# Side-chain changes in a minibinder against a PspA-associated domain

The target is a PspA-associated domain-containing protein from Propionibacteriaceae.

Target sequence: MIVRIVGLGQWRIPDQLVKPLNVLDDLVMRAVDNRDDESLADLLSEMADLVKESGVALSDEPVVLSDLMIPNPTTSLDEVAEWLQESRKEDGLIPG

Starting minibinder sequence: SREIMNLLKQVAQTSSVERAKALLRRAIKGIVELPLTAAEAKEALFLNLKVARKWKEQHEEDEELIRLFYKAEFILYRRVKRERRREEEARQ

Folding the sequences together gives this model.
């Protein structure tokens, strides 16, 4: 499985991490809905750490389409909410 | 999609940060509003990543410009996935 972190790059991760990532994604969506910016920042950091610690970084050449994309940990709640609204929120961060 | 690709190419060619921001905002609006195939959205995504890398290396302290590139990356990725799903469903 290939995961892109916006602005940081892509990692290949073991497929068994799909369920843990989906759990974190559900919590991210809840934090956004509740306007809980501290939980959001912590969750995005946890997702990024899980991807980086469990994965192998991929080269950007050639660029490949990732299976999943997450905002990097510096992304604010207002930015995540805006980006989801403009990109049709119904699929969450991980549209699988 | 030719308009979106042309805007992103102009972002790559200008030396003006403020013009790059204006062009990128127009490109993002097009990505949201214009009809695109999955292939067209993917092409735009890869161009945006290439252009963003160049600008990020030269202007890393301009947070507004960098965030516009990240926004374009996020929205394009989701557009590619959405259009792929729609095209697969249409083939069935």
């Amino acid at each position: 499985m290939i995961v892109r972190i916006v602005g940081l790059g892509q990692w290949r991760i073991p497929d068994q991490l799909v369920k843990p990532l989906n759990v974190l994604d559900d919590l991210v969506m809840r934090a956004v809905d509740n306007r809980d910016d501290e939980s959001l920042a912590d969750l995005l950091s946890e997702m990024a750490d899980l991807v980086k610690e469990s994965g192998v970084a991929l080269s950007d050449e050639p660029v490949v389409l990732s299976d999943l994309m997450i905002p990097n940990p510096t992304t604010s709640l207002d930015e995540v909410a805006e980006w989801l609204q403009e990109s049709r929120k119904e699929d969450g961060l991980i549209p699988g | 999609s030719r308009e979106i690709m042309n805007l992103l190419k102009q972002v790559a060619q200008t030396s003006s940060v403020e013009r790059a921001k204006a062009l990128l905002r127009r490109a993002i609006k097009g990505i949201v509003e214009l009809p695109l195939t999955a292939a067209e959205a993917k092409e735009a995504l890869f161009l945006n990543l290439k252009v963003a890398r160049k600008w990020k290396e030269q202007h890393e302290e301009d947070e507004e410009l960098i965030r516009l590139f990240y926004k374009a990356e996020f929205i394009l990725y989701r557009r590619v996935k959405r259009e792929r799903r729609r095209e697969e469903e249409a083939r069935q």

All structures and binding outcomes here are computed predictions rather than measurements.

## Round 1: I31V/I75L

The binder's Ile31, in helix 2, has no stable contact with the target, while Ile75, in helix 4, rests against target Ser87. With I31V/I75L, the design is predicted to bind better and becomes the running best. Val31 stays out of contact, but Leu75 reaches target Trp83 and Glu86 as well as Ser87. Leucine's shape probably fits this patch more fully, although the paired changes cannot be credited separately.

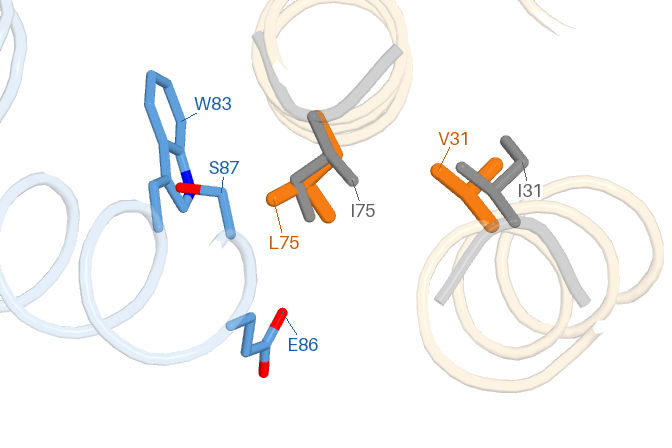
I75L and I31V, with old side chains in gray, new ones in orange and target Trp83, Glu86 and Ser87 in blue. Dashes in these pictures mark polar contacts in a single prediction; a bond that most other predictions lack is treated as absent in the text.

## Round 2: L75A

L75A shortens the binder leucine lying against target Trp83, Glu86 and Ser87. The modelled interface deteriorates sharply, so leucine stays. Ala75 makes no lasting contact, and binder Lys71 also loses its packing with target Trp83. A methyl group seems too short to span the gap.

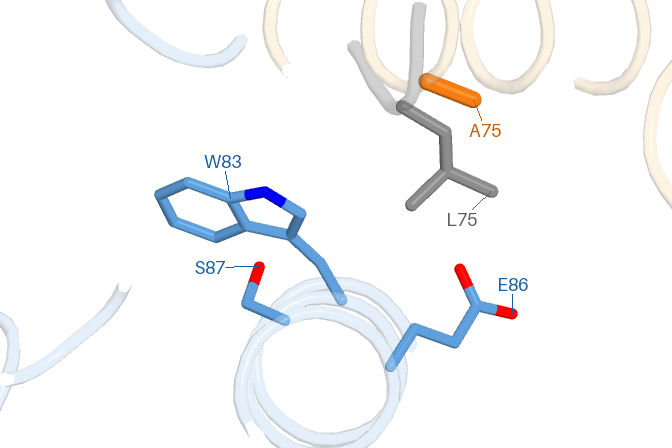
L75A beside target Trp83, Glu86 and Ser87.

## Round 3: L75F

L75F puts an aromatic ring in place of the same leucine. This variant is predicted to bind worse and is set aside. Phe75 still meets target Trp83, Glu86 and Ser87, but the adjacent binder Phe74 loses target Pro71 and Leu84. The bulkier ring may disturb its neighbour's fit.

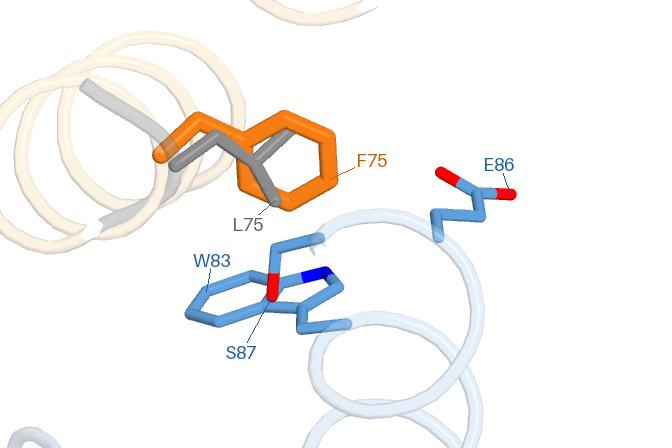
L75F with target Trp83, Glu86 and Ser87.

## Round 4: F46Y

In binder helix 3, Phe46 covers the target loop residues Val63, Val64 and Leu65. When F46Y adds a hydroxyl, the design is predicted to bind far worse, and phenylalanine is retained. Tyr46 keeps only the Val63 contact, suggesting that this hydrophobic patch accommodates a polar tip poorly.

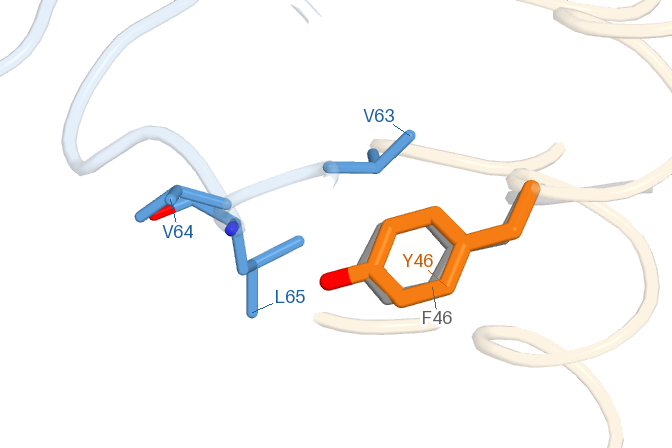
F46Y beside target Val63, Val64 and Leu65.

## Round 5: R78D/R84F

R78D/R84F replaces two arginines in binder helix 4. Arg78 hydrogen-bonds to target Ser87 and the Gly92 backbone, whereas Arg84 only grazes target Leu65. The modelled interface deteriorates greatly, and neither change is kept. Asp78 still touches Ser87 and forms a salt bridge with target Lys89, but lacks the former hydrogen bonds; Phe84 finds no regular partner. Losing arginine's reach and donor groups at position 78 is a plausible cause, though it is not tested alone.

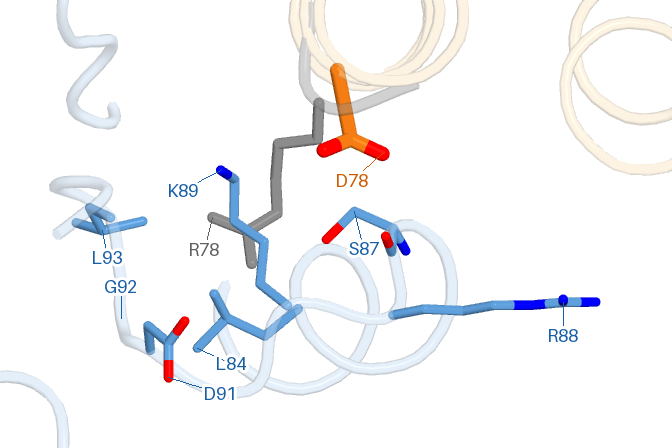
R78D among target Leu84, Ser87, Arg88, Lys89 and Gly92.

## Round 6: S16D

S16D places a negative charge at a binder loop position with no persistent target contact. The modelled interface is essentially unchanged, and serine stays. Asp16 is likewise out of contact, which probably explains the indifference.

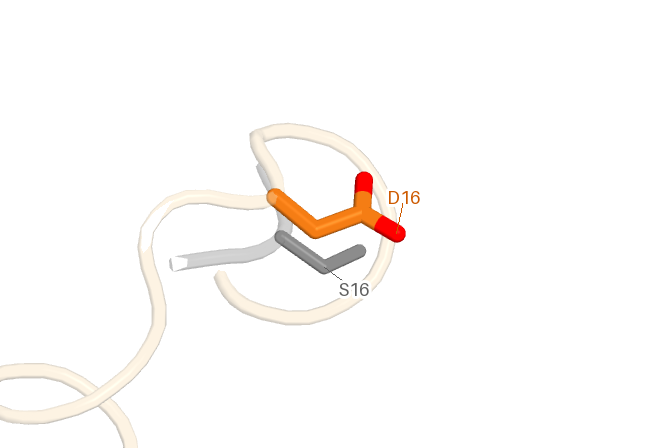
S16D, with no target residue near enough to be drawn.

## Round 7: R84Q

R84Q exchanges the binder arginine that grazes target Leu65 for a neutral amide. The modelled interface improves, making this the running best. Gln84 touches Leu65 just as lightly, while binder Tyr77 gains a contact with target Pro95. The contacts at position 84 itself do not explain the gain.

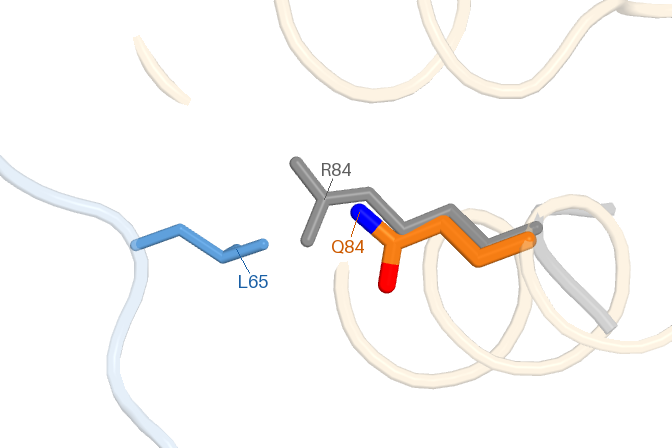
R84Q near target Leu65.

## Round 8: E73M/R85K

In helix 4, binder Glu73 forms a salt bridge with target Arg4, hydrogen-bonds to the Gly7 backbone and lies against Val6 and Met69. Binder Arg85 pairs with target Asp91. The E73M/R85K variant is predicted to bind much worse and is dropped. Met73 preserves the nonpolar contacts but not the polar ones, and Lys85 loses Asp91. Either loss could contribute.

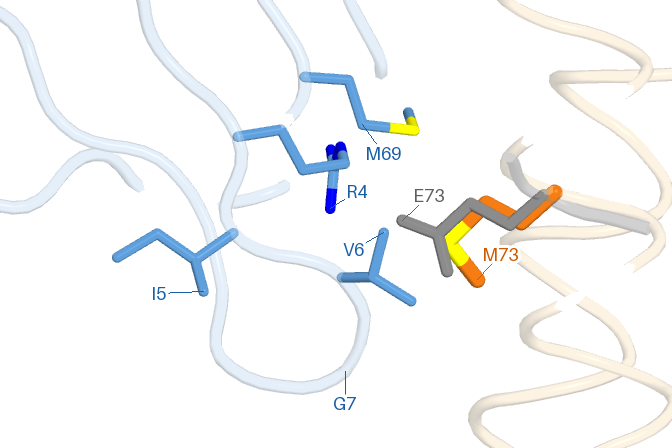
E73M with target Arg4, Val6, Gly7 and Met69.

## Round 9: R67Q/E73I

R67Q/E73I replaces the same glutamate together with binder Arg67, a helix 4 residue that hydrogen-bonds to target Thr74 and pairs with Glu79. The modelled interface deteriorates severely, leaving the running best in place. Gln67 merely rests against Glu79, and Ile73 against target Val6 and Met69. Packing apparently cannot replace the charge pairs and hydrogen bonds, though each position's share is unresolved.

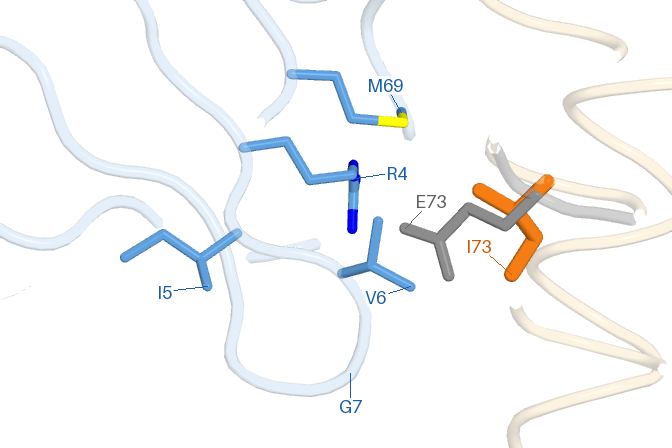
E73I beside target Arg4, Val6, Gly7 and Met69.

## Round 10: L45Y

L45Y enlarges a residue of binder helix 3 that only brushes target Leu65. The resulting design is predicted to bind better and takes over as the running best. Tyr45 settles against target Leu65 and Met69, and nearby binder Leu49 gains target Val63. The longer aromatic side chain likely covers hydrophobic surface that leucine hardly reaches.

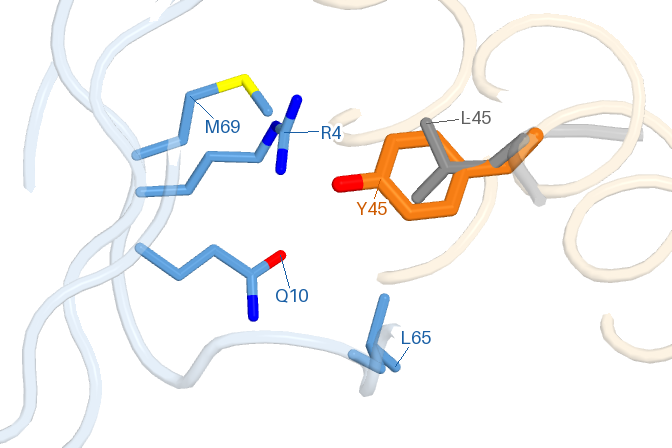
L45Y among target Arg4, Gln10, Leu65 and Met69.

## Round 11: Y77G

Tyr77, in binder helix 4, lies across target Leu65, Ser66, Leu68 and Met69 and hydrogen-bonds to the backbone from Ser66 to Leu68. With its side chain removed by Y77G, the modelled interface deteriorates, so tyrosine is kept. Gly77 has only a faint contact with Met69. Lost packing and hydrogen bonds are the likely cause, perhaps compounded by glycine's low helix propensity.

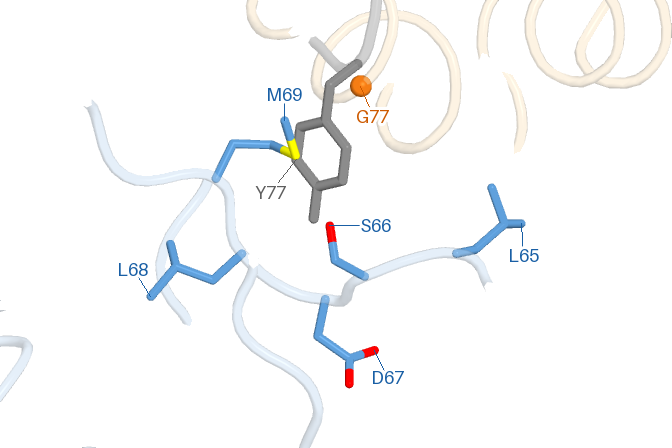
Y77G alongside target Leu65 through Met69.

## Round 12: L47K/Q84R

L47K/Q84R changes binder Leu47, which has no consistent target contact in helix 3, and Gln84, which skims target Leu65. The variant is predicted to bind about as well and is not adopted. Neither new residue gains a partner. Restoring arginine has no evident cost in this combination, which cautions against generalizing from round 7.

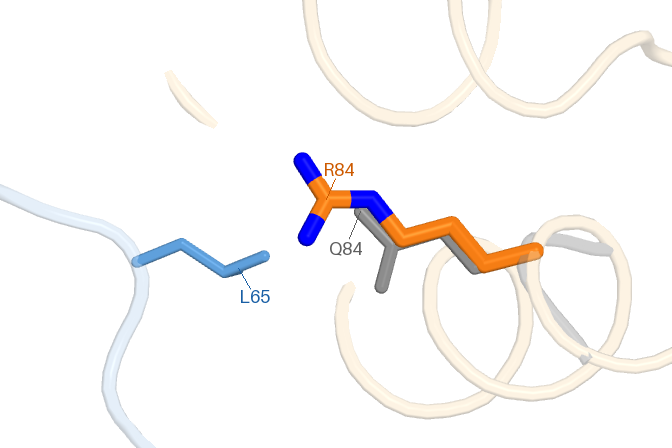
Q84R near target Leu65.

## Round 13: K71E/E73R

K71E/E73R reverses two charges on binder helix 4, where Lys71 pairs with target Glu82 and Glu86, and Glu73 with target Arg4. The design is predicted to bind far worse and is discarded. It cannot be placed reliably on the target, so its contacts are unknown. Repulsion is a reasonable inference, since both new residues would face like charges in the earlier arrangement.

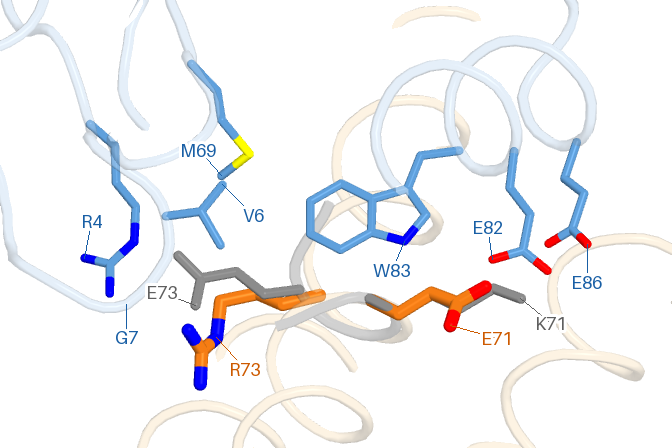
E73R and K71E laid onto the earlier design's pose, with target residues including Arg4, Glu82, Trp83 and Glu86.

## Round 14: L49K/R67K

Binder Leu49 sits against target Arg4 and Val63, while binder Arg67 engages target Thr74 and Glu79. Under L49K/R67K the modelled interface deteriorates, and both original residues stay. Lys67 keeps the Glu79 salt bridge but loses Thr74. Lys49 gives up Val63 and brings positive charge close to Arg4, and binder Glu73 loses its hydrogen bond to target Gly7. Both repulsion and missing hydrogen bonds may matter.

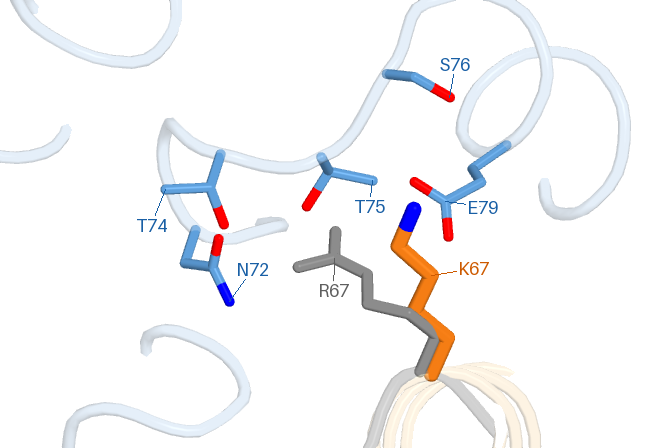
R67K with target Asn72, Thr74 and Glu79.

## Round 15: V32N

V32N introduces an amide in binder helix 2, where valine makes marginal contact with target Glu86. The modelled interface holds roughly level, and valine remains. Asn32 hydrogen-bonds to the Glu86 backbone, but binder Phe74 loses target Val6, which may offset any benefit.

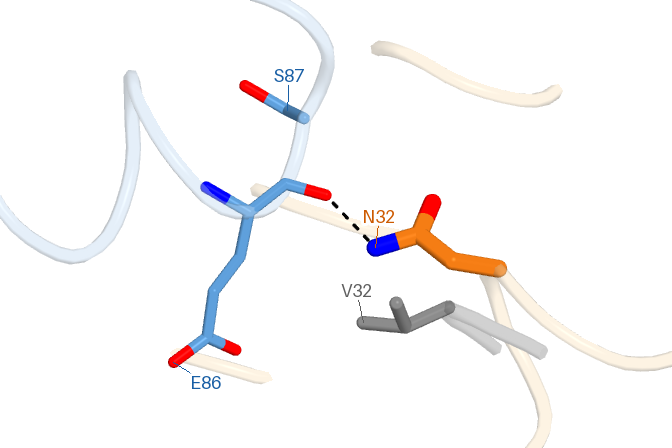
V32N beside target Glu86 and Ser87.

## Round 16: Q84K

Q84K makes the binder position at the fringe of target Leu65 positive again. Predicted binding is much the same, so glutamine is retained. Lys84 is equally peripheral, suggesting that charge here matters little in this background.

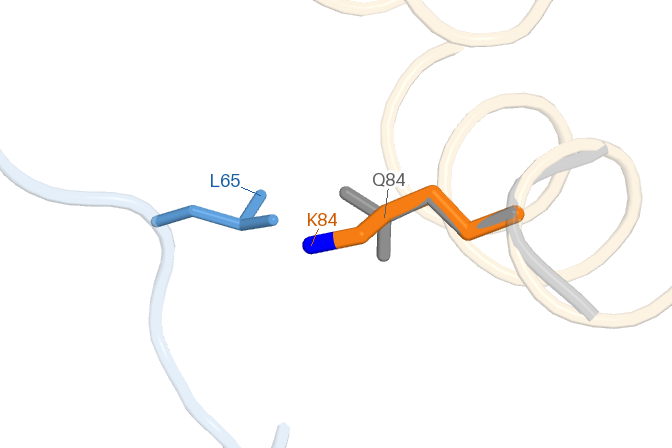
Q84K near target Leu65.

## Round 17: R67N/K81F

R67N/K81F replaces binder Arg67, the partner of target Thr74 and Glu79, and binder Lys81, which touches target Leu65 and hydrogen-bonds to the Ser66 backbone. This variant is predicted to bind worse and goes no further. Asn67 loses Thr74 and trades the Glu79 salt bridge for a hydrogen bond. Phe81 contacts target Leu65 and Pro95 but forfeits the backbone bond. The added packing seemingly fails to repay the combined polar losses.

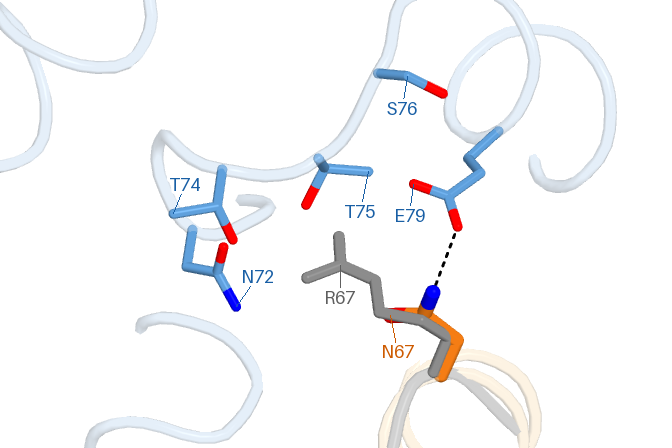
R67N with target Asn72, Thr74 and Glu79.

## Round 18: V80S

Val80, in binder helix 4, leans on target Leu65. After V80S the modelled interface is about as good as before, and the running best stands. Ser80 scarcely reaches Leu65, a loss perhaps tolerated because binder Tyr45, Phe46 and Tyr77 also cover that residue.

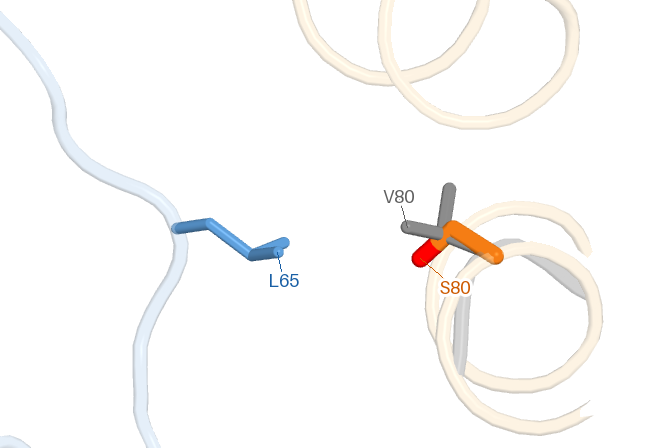
V80S beside target Leu65.

## Round 19: R53D

R53D reverses the charge of a binder helix 3 residue in glancing contact with target Asp60. The variant is predicted to bind similarly and is not carried forward. Asp53 sits near the like-charged Asp60, where solvent or loop movement may soften the repulsion.

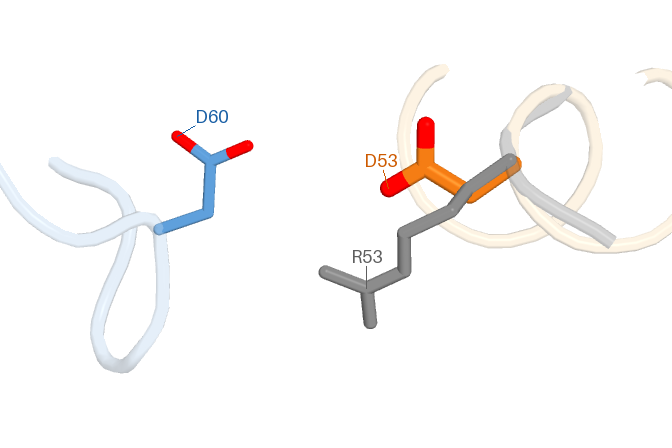
R53D near target Asp60.

## What the predictions favor

The overall best is the round 10 design, which carries I31V/L45Y/I75L/R84Q and is predicted to bind far better than the start.

Final sequence: SREIMNLLKQVAQTSSVERAKALLRRAIKGVVELPLTAAEAKEAYFLNLKVARKWKEQHEEDEELIRLFYKAEFLLYRRVKREQRREEEARQ

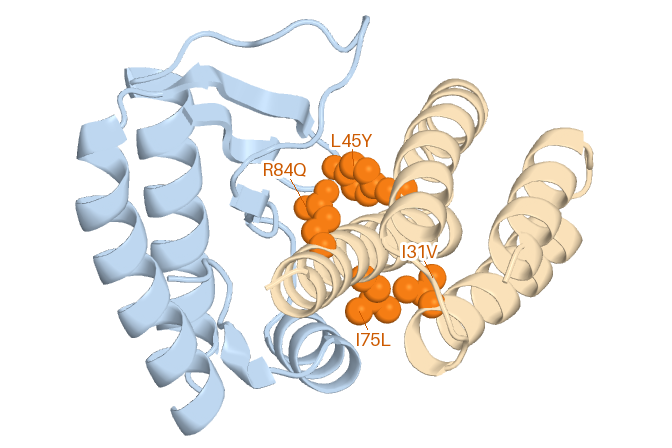
The whole final complex, with the target in pale blue, the binder in pale orange and side chains that differ from the start as orange spheres.

The predictions favor closely fitted hydrophobic side chains on binder helices 3 and 4. Tyr45, Phe46 and Tyr77 cover the target stretch from Val63 to Met69, with Tyr77 also bonding to its backbone. Binder Phe74, never varied, spans target Val6, Met69 and Trp83, and beside it position 75 prefers leucine to alanine or phenylalanine.

Around this core, the models favor complementary polar groups: binder Glu73 at target Arg4 and Gly7, Arg67 at target Thr74 and Glu79, Lys71 at target Glu82 and Glu86, and Arg78 at target Ser87 and Gly92. The evidence for these, and for an uncharged Leu49, comes from paired changes. Binder positions 16, 32, 53, 80 and 84 appear more tolerant.

On these predictions, a design should avoid a hydroxyl on Phe46, truncation at positions 75 or 77, a nonpolar replacement for Glu73, and like charges facing target Arg4, Glu82 or Glu86.